Client: The target is a Terrabacteria-group protein with a Proteobacteria-type TetR transcriptional regulator C-terminal domain.

Target sequence: MNTAAANETPAEQIKYIALGALEDVRRQPEVFRFYLNLFTQPKLDPVVAKYSKMLMDEQARQFEVQTEMFKKLGVKNPRKRSLYFSSTLQGIMLMFSTYPDNFPLEEVKAQIIEEFCCL

Starting nanobody, numbered sequentially: QVQLQESGGGLVQPGGSLRLSCAASGFNFRPYAMGWFRQAPGKEREFVAASNRVSGSTNYADSVKGRFTISTDNAKNTVYLQMNSLNSGDTAVYYCAAASFYGILPDTAKSYTYWGQGTQVTVSS

Predicted structure:
């Protein structure tokens, strides 16, 4: 694993995952919707199945690195906490990408950081 | 401001080598992936190579496999593209790109949020 974040605390690493994802969805919500559509389609088309598997494999590798951040943070069940964080983050991204004018992104961003990075 | 700055382009004879560099600055976070795309005159921008900082994976376009090598210096937030055995088909503007999305498709330009200005590589006899 590349060590560009080696000087950051686990809490900062988790915070930066949320900040990066939410900034990208704010700037280009259509990109998140593209990946969501790819990920949720039936896998009948071989081209769709191939790219969906590539995406799933990359996400699995990245999820293992994220789970280690929670382990280093000292949470009771790092894998469950990491899953909950990812589910919450993707839910926020979904809500903003579909209802940008009516979703209080800055307030919810502060909330997810407080929930997951200060324990 | 997030900035990507390419360097190392130039004129080279067929069979020659060049090393491109891309320095990233102004990031309040660390990108998950960095990569290279290229665009020849009159053609669409195409994927060349990518390195995923989080997963550790590398990916190459078939047309450059075995000739090009992507590498990173994470302490400097820099990605490199070593290009060997260059031919006229490699003539293009080479763009550095970076992504902060979780779990992206590395060969898809839409995956990349940040782009450099490009550096020209010309292979001529």
């Amino acid at each position: 694993m590349n060590t560009a974040a080696a000087n950051e605390t686990p809490a900062e690493q988790i915070k930066y995952i949320a900040l990066g994802a939410l900034e990208d969805v704010r700037r280009q919500p259509e990109v998140f919707r593209f990946y969501l559509n790819l990920f949720t389609q039936p896998k009948l088309d071989p081209v769709v199945a191939k790219y969906s598997k590539m995406l799933m494999d990359e996400q699995a590798r990245q999820f293992e690195v994220q789970t280690e951040m929670f382990k280093k943070l000292g949470v009771k069940n790092p894998r469950k906490r990491s899953l909950y964080f990812s589910s919450t983050l993707q839910g926020i991204m979904l809500m903003f990408s579909t209802y940008p004018d009516n979703f209080p992104l800055e307030e919810v961003k502060a909330q997810i950081i407080e929930e997951f990075c200060c324990l | 401001q997030v900035q990507l700055q390419e360097s190392g382009g130039g004129l080279v004879q067929p069979g020659g080598s060049l090393r491109l560099s891309c320095a990233a600055s102004g990031f309040n976070f660390r990108p998950y992936a960095m990569g290279w795309f290229r665009q020849a005159p009159g053609k669409e921008r195409e994927f060349v190579a990518a390195s995923n900082r989080v997963s550790g994976s590398t990916n190459y376009a078939d047309s450059v496999k075995g000739r090009f090598t992507i590498s990173t210096d994470n302490a400097k937030n820099t990605v490199y593209l070593q290009m060997n055995s260059l031919n006229s088909g490699d003539t293009a503007v080479y763009y550095c790109a970076a992504a902060s999305f979780y779990g992206i498709l590395p060969d898809t330009a839409k995956s990349y949020t940040y782009w450099g200005q490009g550096t020209q590589v010309t292979v001529s006899s």

Consultant: Every structure and effect on binding here is a prediction, presumably a reasonable guess, but never a measurement.

Client: What does A99S do in the binder's CDR3?

Consultant: It is predicted to be beneficial, and this mutant becomes the incumbent, the design to beat. The starting nanobody has no reliable placement to compare with, but Ser99 hydrogen-bonds to target Asp24. Its small hydroxyl, which alanine lacks, may help settle the loop.

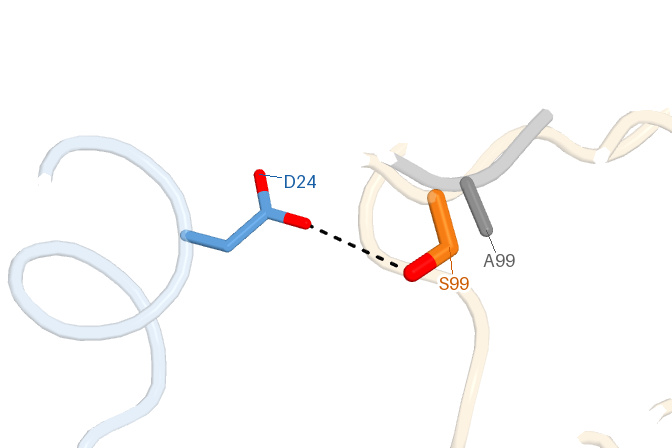
The A99S swap beside target Asp24, with the old side chain gray, the new one orange and target residues blue. Dashes in these pictures mark polar contacts in a single prediction; the description keeps to bonds found in a majority of the models.

Client: And G103P, in the same loop?

Consultant: The prediction is deleterious. Gly103 makes a backbone hydrogen bond to target Gln62, which proline exchanges for contact with target Leu55 and Gln59. Proline has no amide hydrogen and restricts the backbone, so the loop may need glycine's freedom.

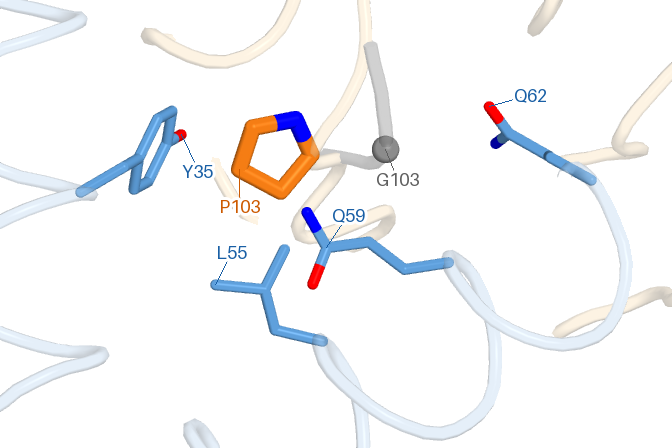
G103P with target Tyr35, Leu55, Gln59 and Gln62.

Client: What about V54L in CDR2?

Consultant: This swap is predicted to be beneficial and joins Ser99 in the incumbent. Valine rests against target Gln62 and Val65; leucine keeps Gln62 and reaches Ile17 instead of Val65. The longer hydrophobic side chain plausibly fits better there. Binder Leu105 also picks up target Met54, while binder Arg30 loses contact with target Glu8.

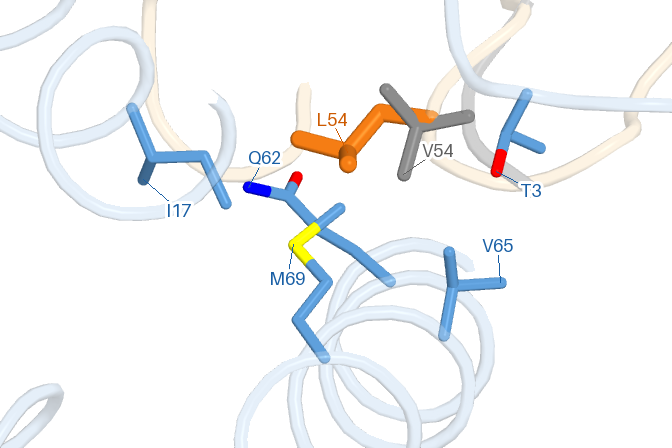
V54L among target Thr3, Ile17, Gln62, Val65 and Met69.

Client: Suppose that position becomes aromatic, with L54Y?

Consultant: That is predicted to be strongly deleterious. Leucine's contacts with target Ile17 and Gln62 disappear, and tyrosine lies against target Tyr16 with the nanobody docked differently. The ring is probably too bulky for the original site.

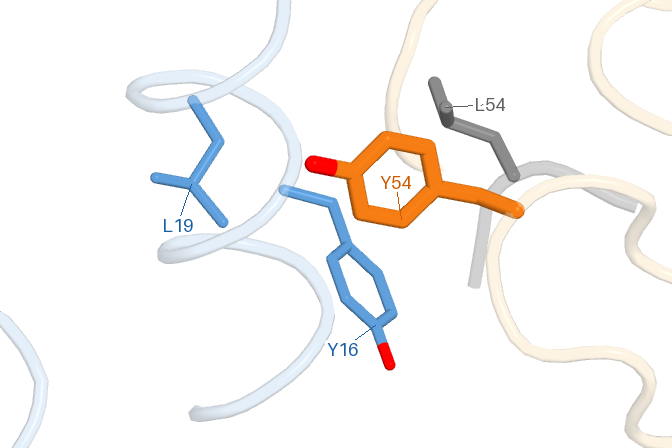
L54Y near target Tyr16 and Leu19, with the old binder overlaid on the new pose.

Client: How does Y114F fare in CDR3?

Consultant: It comes out neutral in the prediction, so the incumbent keeps tyrosine. Tyr114 hydrogen-bonds to target Asp24 and leans on both Asp24 and Arg27, whereas phenylalanine retains only Arg27. The hydroxyl seems dispensable, although a new bond from binder Tyr102 to the backbone of target Phe63 may compensate.

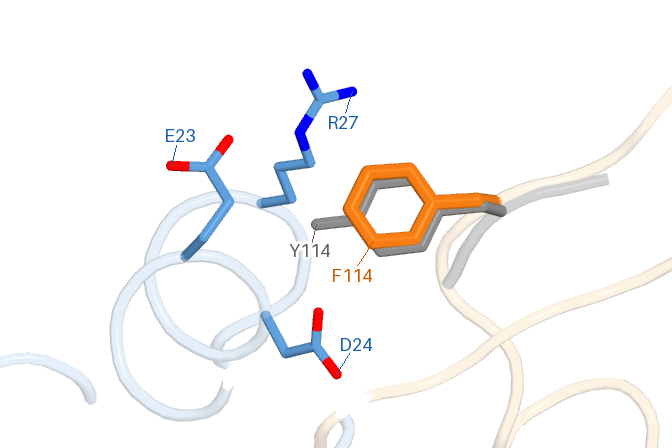
Y114F beside target Glu23, Asp24 and Arg27.

Client: And adding a hydroxyl in CDR1, with F29Y?

Consultant: The predicted effect is neutral, and Phe29 stays. Either ring covers target Leu19, Gly20 and Glu23, and the hydroxyl finds no hydrogen-bond partner on the target. Binder Thr113 and Tyr114 lose some contact with target Asp24, at no apparent net cost.

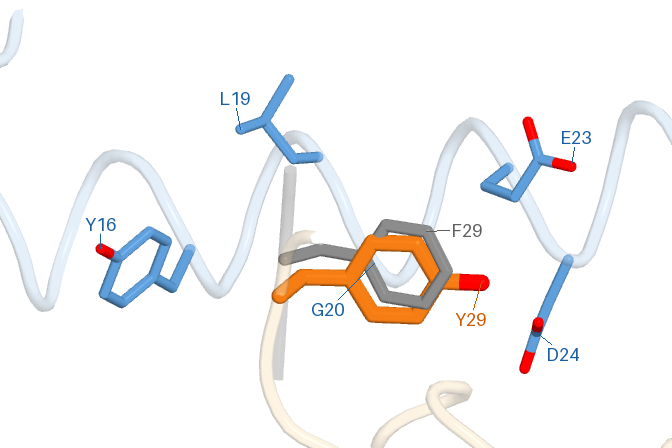
F29Y with target Tyr16, Leu19, Gly20, Glu23 and Asp24.

Client: What does Y114D do?

Consultant: It is predicted to be deleterious. Aspartate forms a salt bridge with target Arg27 but gives up tyrosine's packing and its bond to target Asp24. Binder Thr113 loses its bond to Asp24 too. The charge pair seems a poor substitute for a ring, perhaps because target Glu23 and Asp24 make the neighborhood acidic.

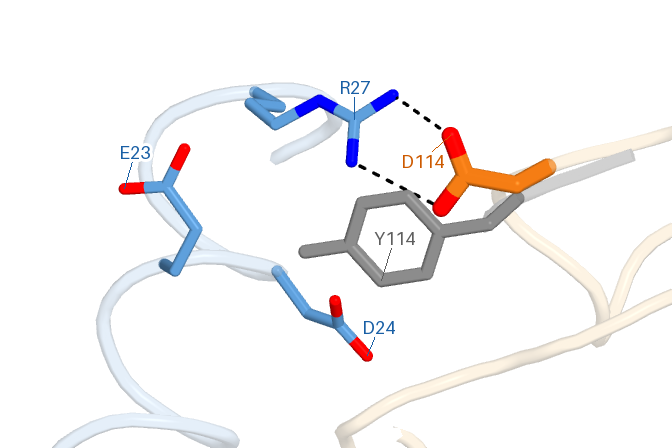
Y114D beside target Glu23, Asp24 and Arg27.

Client: How about L105F in CDR3?

Consultant: A deleterious effect is predicted. Leu105 nestles among target Tyr35, Tyr51, Met54 and Leu55, with a backbone hydrogen bond to Tyr35. Phenylalanine adds target Phe34 and Leu38 but loses Met54 and that bond. The patch is hydrophobic, yet the larger ring may push the loop out of position.

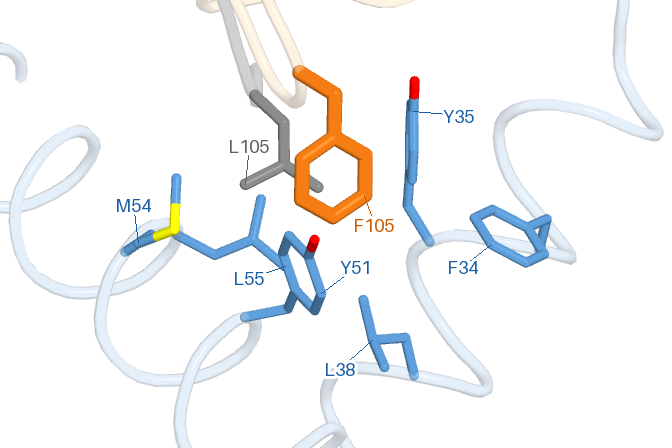
L105F among target Phe34, Tyr35, Leu38, Tyr51, Met54 and Leu55.

Client: Back at binder position 99, what about S99Y?

Consultant: The swap is predicted to be deleterious. Serine's hydrogen bond to target Asp24 goes, and tyrosine only grazes that residue. Both carry a hydroxyl, but tyrosine presumably holds it too far from the backbone.

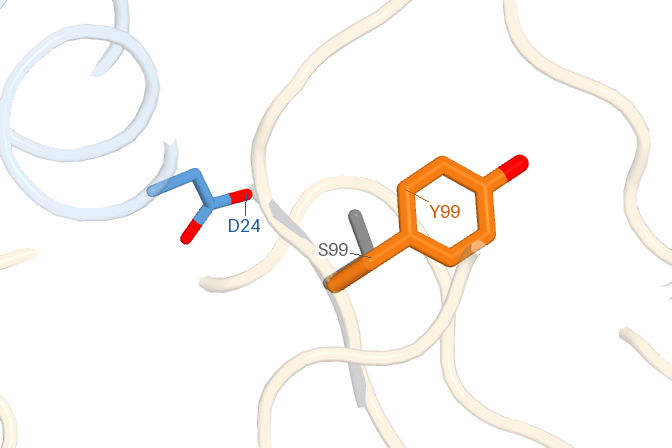
S99Y next to target Asp24.

Client: And S111R, further along CDR3?

Consultant: Arginine there is predicted to be deleterious. Ser111 hydrogen-bonds to target Tyr35, whereas arginine merely brushes target Val31 and Phe34, which offer nothing to a charge. The loop also appears to rearrange: despite new hydrogen bonds elsewhere, binder Phe101 loses packing and binder Gly103 loses its bond to target Gln62.

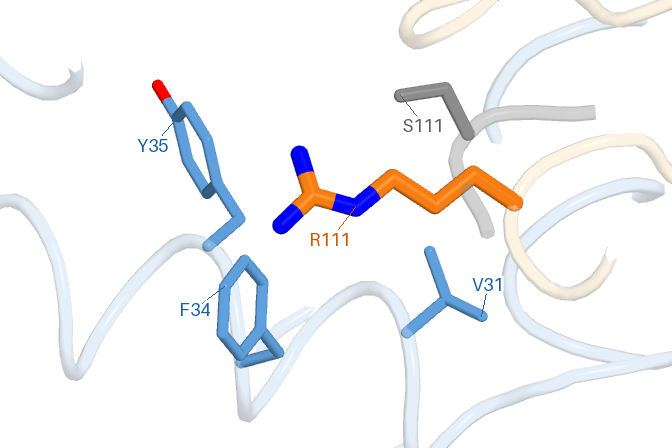
S111R with target Val31, Phe34 and Tyr35.

Client: What happens with F101P?

Consultant: The predicted result is deleterious. Phe101, in CDR3, lies against target Asp24, Val25 and Val31 and bonds to Asp24 through its backbone. Proline has only a backbone bond to target Gln62. Removing the ring and stiffening the backbone could both contribute, and this mutant cannot separate them.

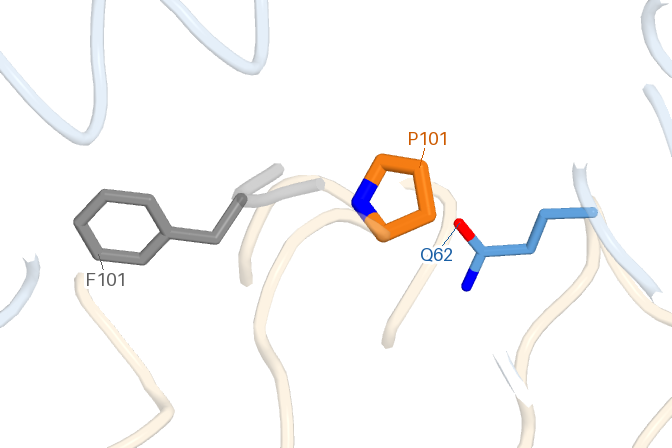
F101P near target Gln62, with the old binder overlaid on the new pose.

Client: What about N28Y in CDR1?

Consultant: It is predicted to be severely deleterious. Asparagine hardly reaches target Tyr16 and Leu19, while tyrosine sits against both, so the local contacts do not explain the outcome. The cost may lie in CDR3, where binder Leu105 loses its backbone bond to target Tyr35 and its contact with target Tyr51.

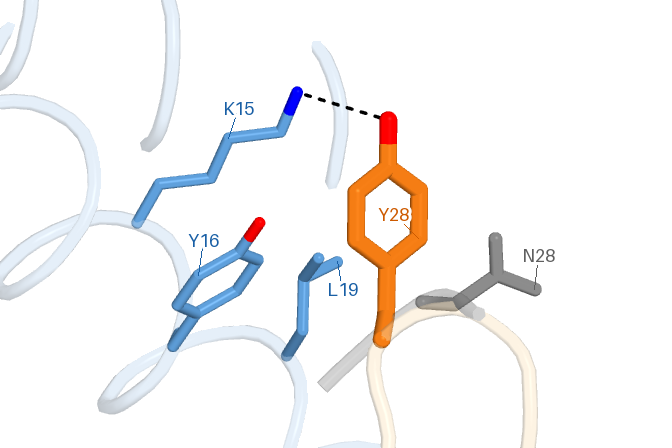
N28Y beside target Lys15, Tyr16 and Leu19.

Client: How does S57D do in CDR2?

Consultant: This mutant is deleterious in the prediction. Ser57 hydrogen-bonds to target Glu58. Aspartate gains a salt bridge with target Arg61 but brings its negative charge close to Glu58. Repulsion and the lost bond probably outweigh the gain.

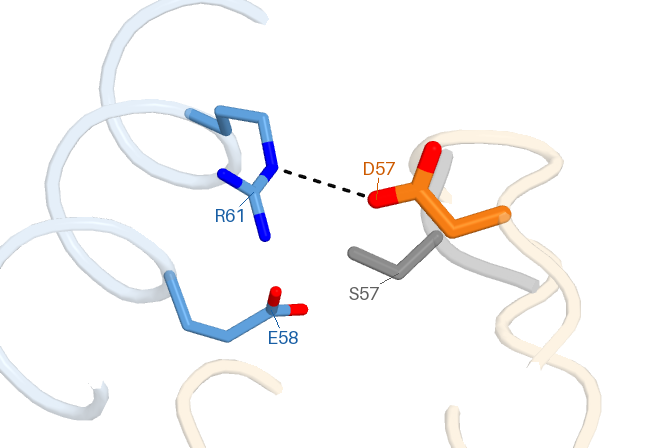
S57D with target Glu58 and Arg61.

Client: And Y114M?

Consultant: Methionine is predicted to be deleterious. It keeps tyrosine's contact with target Arg27 and loses target Asp24, while binder Leu105 comes away from target Tyr35. Phenylalanine makes the same direct contact without a predicted penalty, which suggests that a flat aromatic ring matters here.

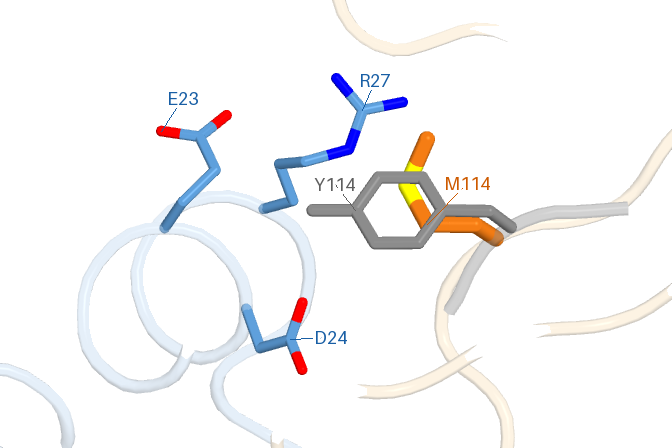
Y114M beside target Glu23, Asp24 and Arg27.

Client: What does T108L do in CDR3?

Consultant: The swap is predicted to be beneficial, and the incumbent now carries Ser99, Leu54 and Leu108. Threonine has no consistent target contact, whereas leucine settles against target Phe34 and Tyr51, plausibly extending the hydrophobic patch around binder Leu105. The loop adjusts too: binder Phe101 gains target Ala21, binder Tyr102 engages target Asp24, and Ser99 loses its bond to Asp24.

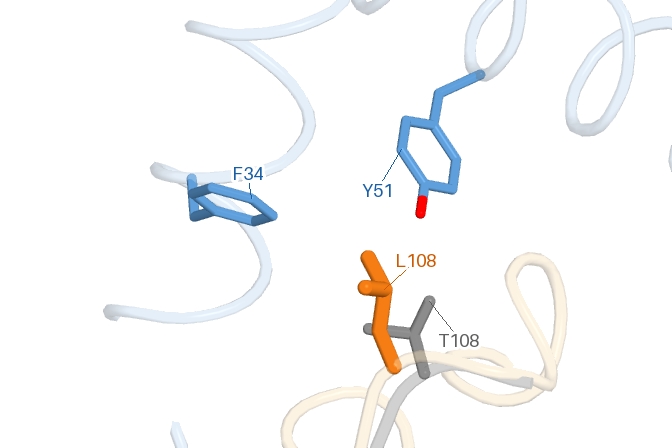
T108L with target Phe34 and Tyr51.

Client: How about a charge in CDR2, with L54E?

Consultant: A strongly deleterious effect is predicted. Leucine's packing against target Ile17 and Gln62 gives way to glancing contact with target Gln62, Val65 and Met69, and the nanobody shifts. These largely nonpolar surroundings probably cannot make up for the water a carboxylate must shed.

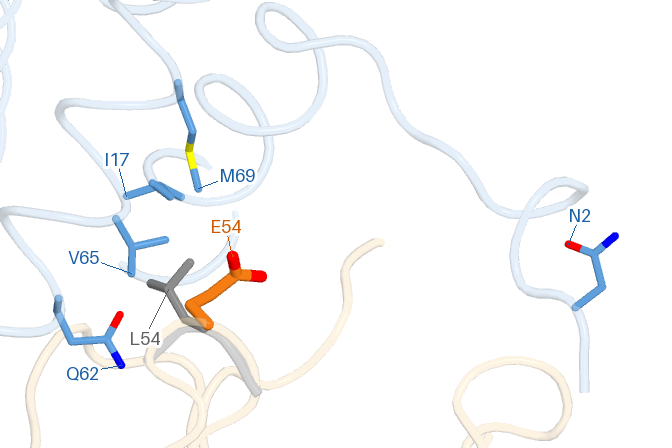
L54E among target Asn2, Ile17, Gln62, Val65 and Met69.

Client: And next door, R53W?

Consultant: That is predicted to be deleterious. Arg53 has a backbone-to-backbone hydrogen bond with target Thr3, while tryptophan simply rests against Thr3. Binder Leu54 also moves from target Ile17 to Val65, so the bulky ring may disturb its neighbor's fit.

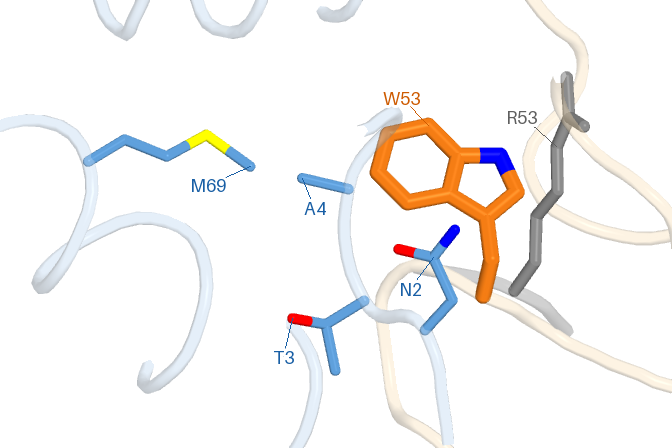
R53W near target Asn2, Thr3, Ala4 and Met69.

Client: What about I104L in CDR3?

Consultant: It is predicted to be deleterious. Isoleucine contacts target Leu55 and Glu58, but leucine meets target Tyr35 instead. Binder Leu54 loses target Ile17, and binder Tyr102 loses its backbone bond to target Asp24. The two side chains are isomers, so branching probably matters to how the loop sits.

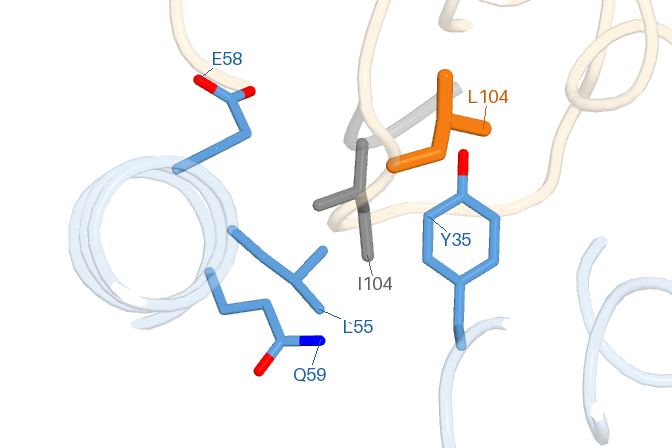
I104L with target Tyr35, Leu55, Glu58 and Gln59.

Client: Which design comes out best overall?

Consultant: The one combining A99S, V54L and T108L. It is predicted to bind far better than the starting nanobody, with a confidently modelled interface.

Its sequence is: QVQLQESGGGLVQPGGSLRLSCAASGFNFRPYAMGWFRQAPGKEREFVAASNRLSGSTNYADSVKGRFTISTDNAKNTVYLQMNSLNSGDTAVYYCAASSFYGILPDLAKSYTYWGQGTQVTVSS

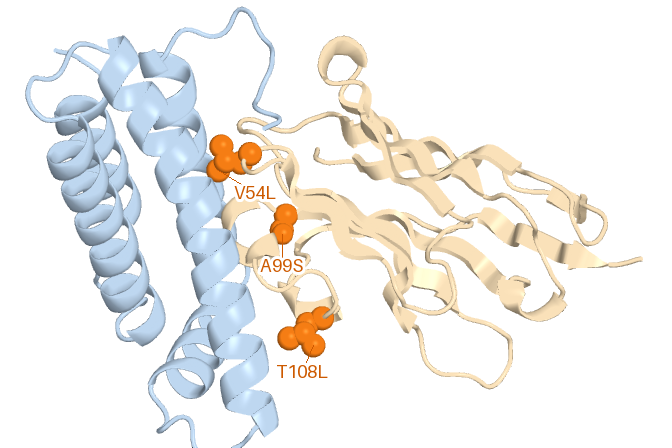
The final complex, with the target pale blue, the binder pale orange and side chains that differ from the start as orange spheres.

Client: So what does this target want from a binder?

Consultant: The predictions favor a closely fitted CDR3 lying across the target's helices. Binder Phe101 contacts target Ala21, Phe32 and Met93, while binder Tyr102 spans target Asp24, Gln28, Val31, Phe32 and Tyr35. Binder Ser100, Phe101 and Tyr102 all bond to target Asp24 through their backbones. Branched aliphatic side chains suit the adjoining surface: isoleucine at binder 104 against target Leu55, and leucines at binder 105 and 108 against the patch that includes target Phe34, Tyr35 and Tyr51.

Elsewhere on the binder, the predictions favor leucine at 54 against target Ile17, aromatic rings at 29 and 114, and arginine over tryptophan at 53. Serine suits binder 57, beside target Glu58 and Arg61, and binder 111, beside target Tyr35. It is also preferred at binder 99, although its direct bond is absent from the final model.

They disfavor proline at binder 101 or 103, large replacements at 28, 54, 99, 105 or 111, and acidic residues at 54, 57 or 114. An extra contact or salt bridge is not expected to help when it costs the fit already in place.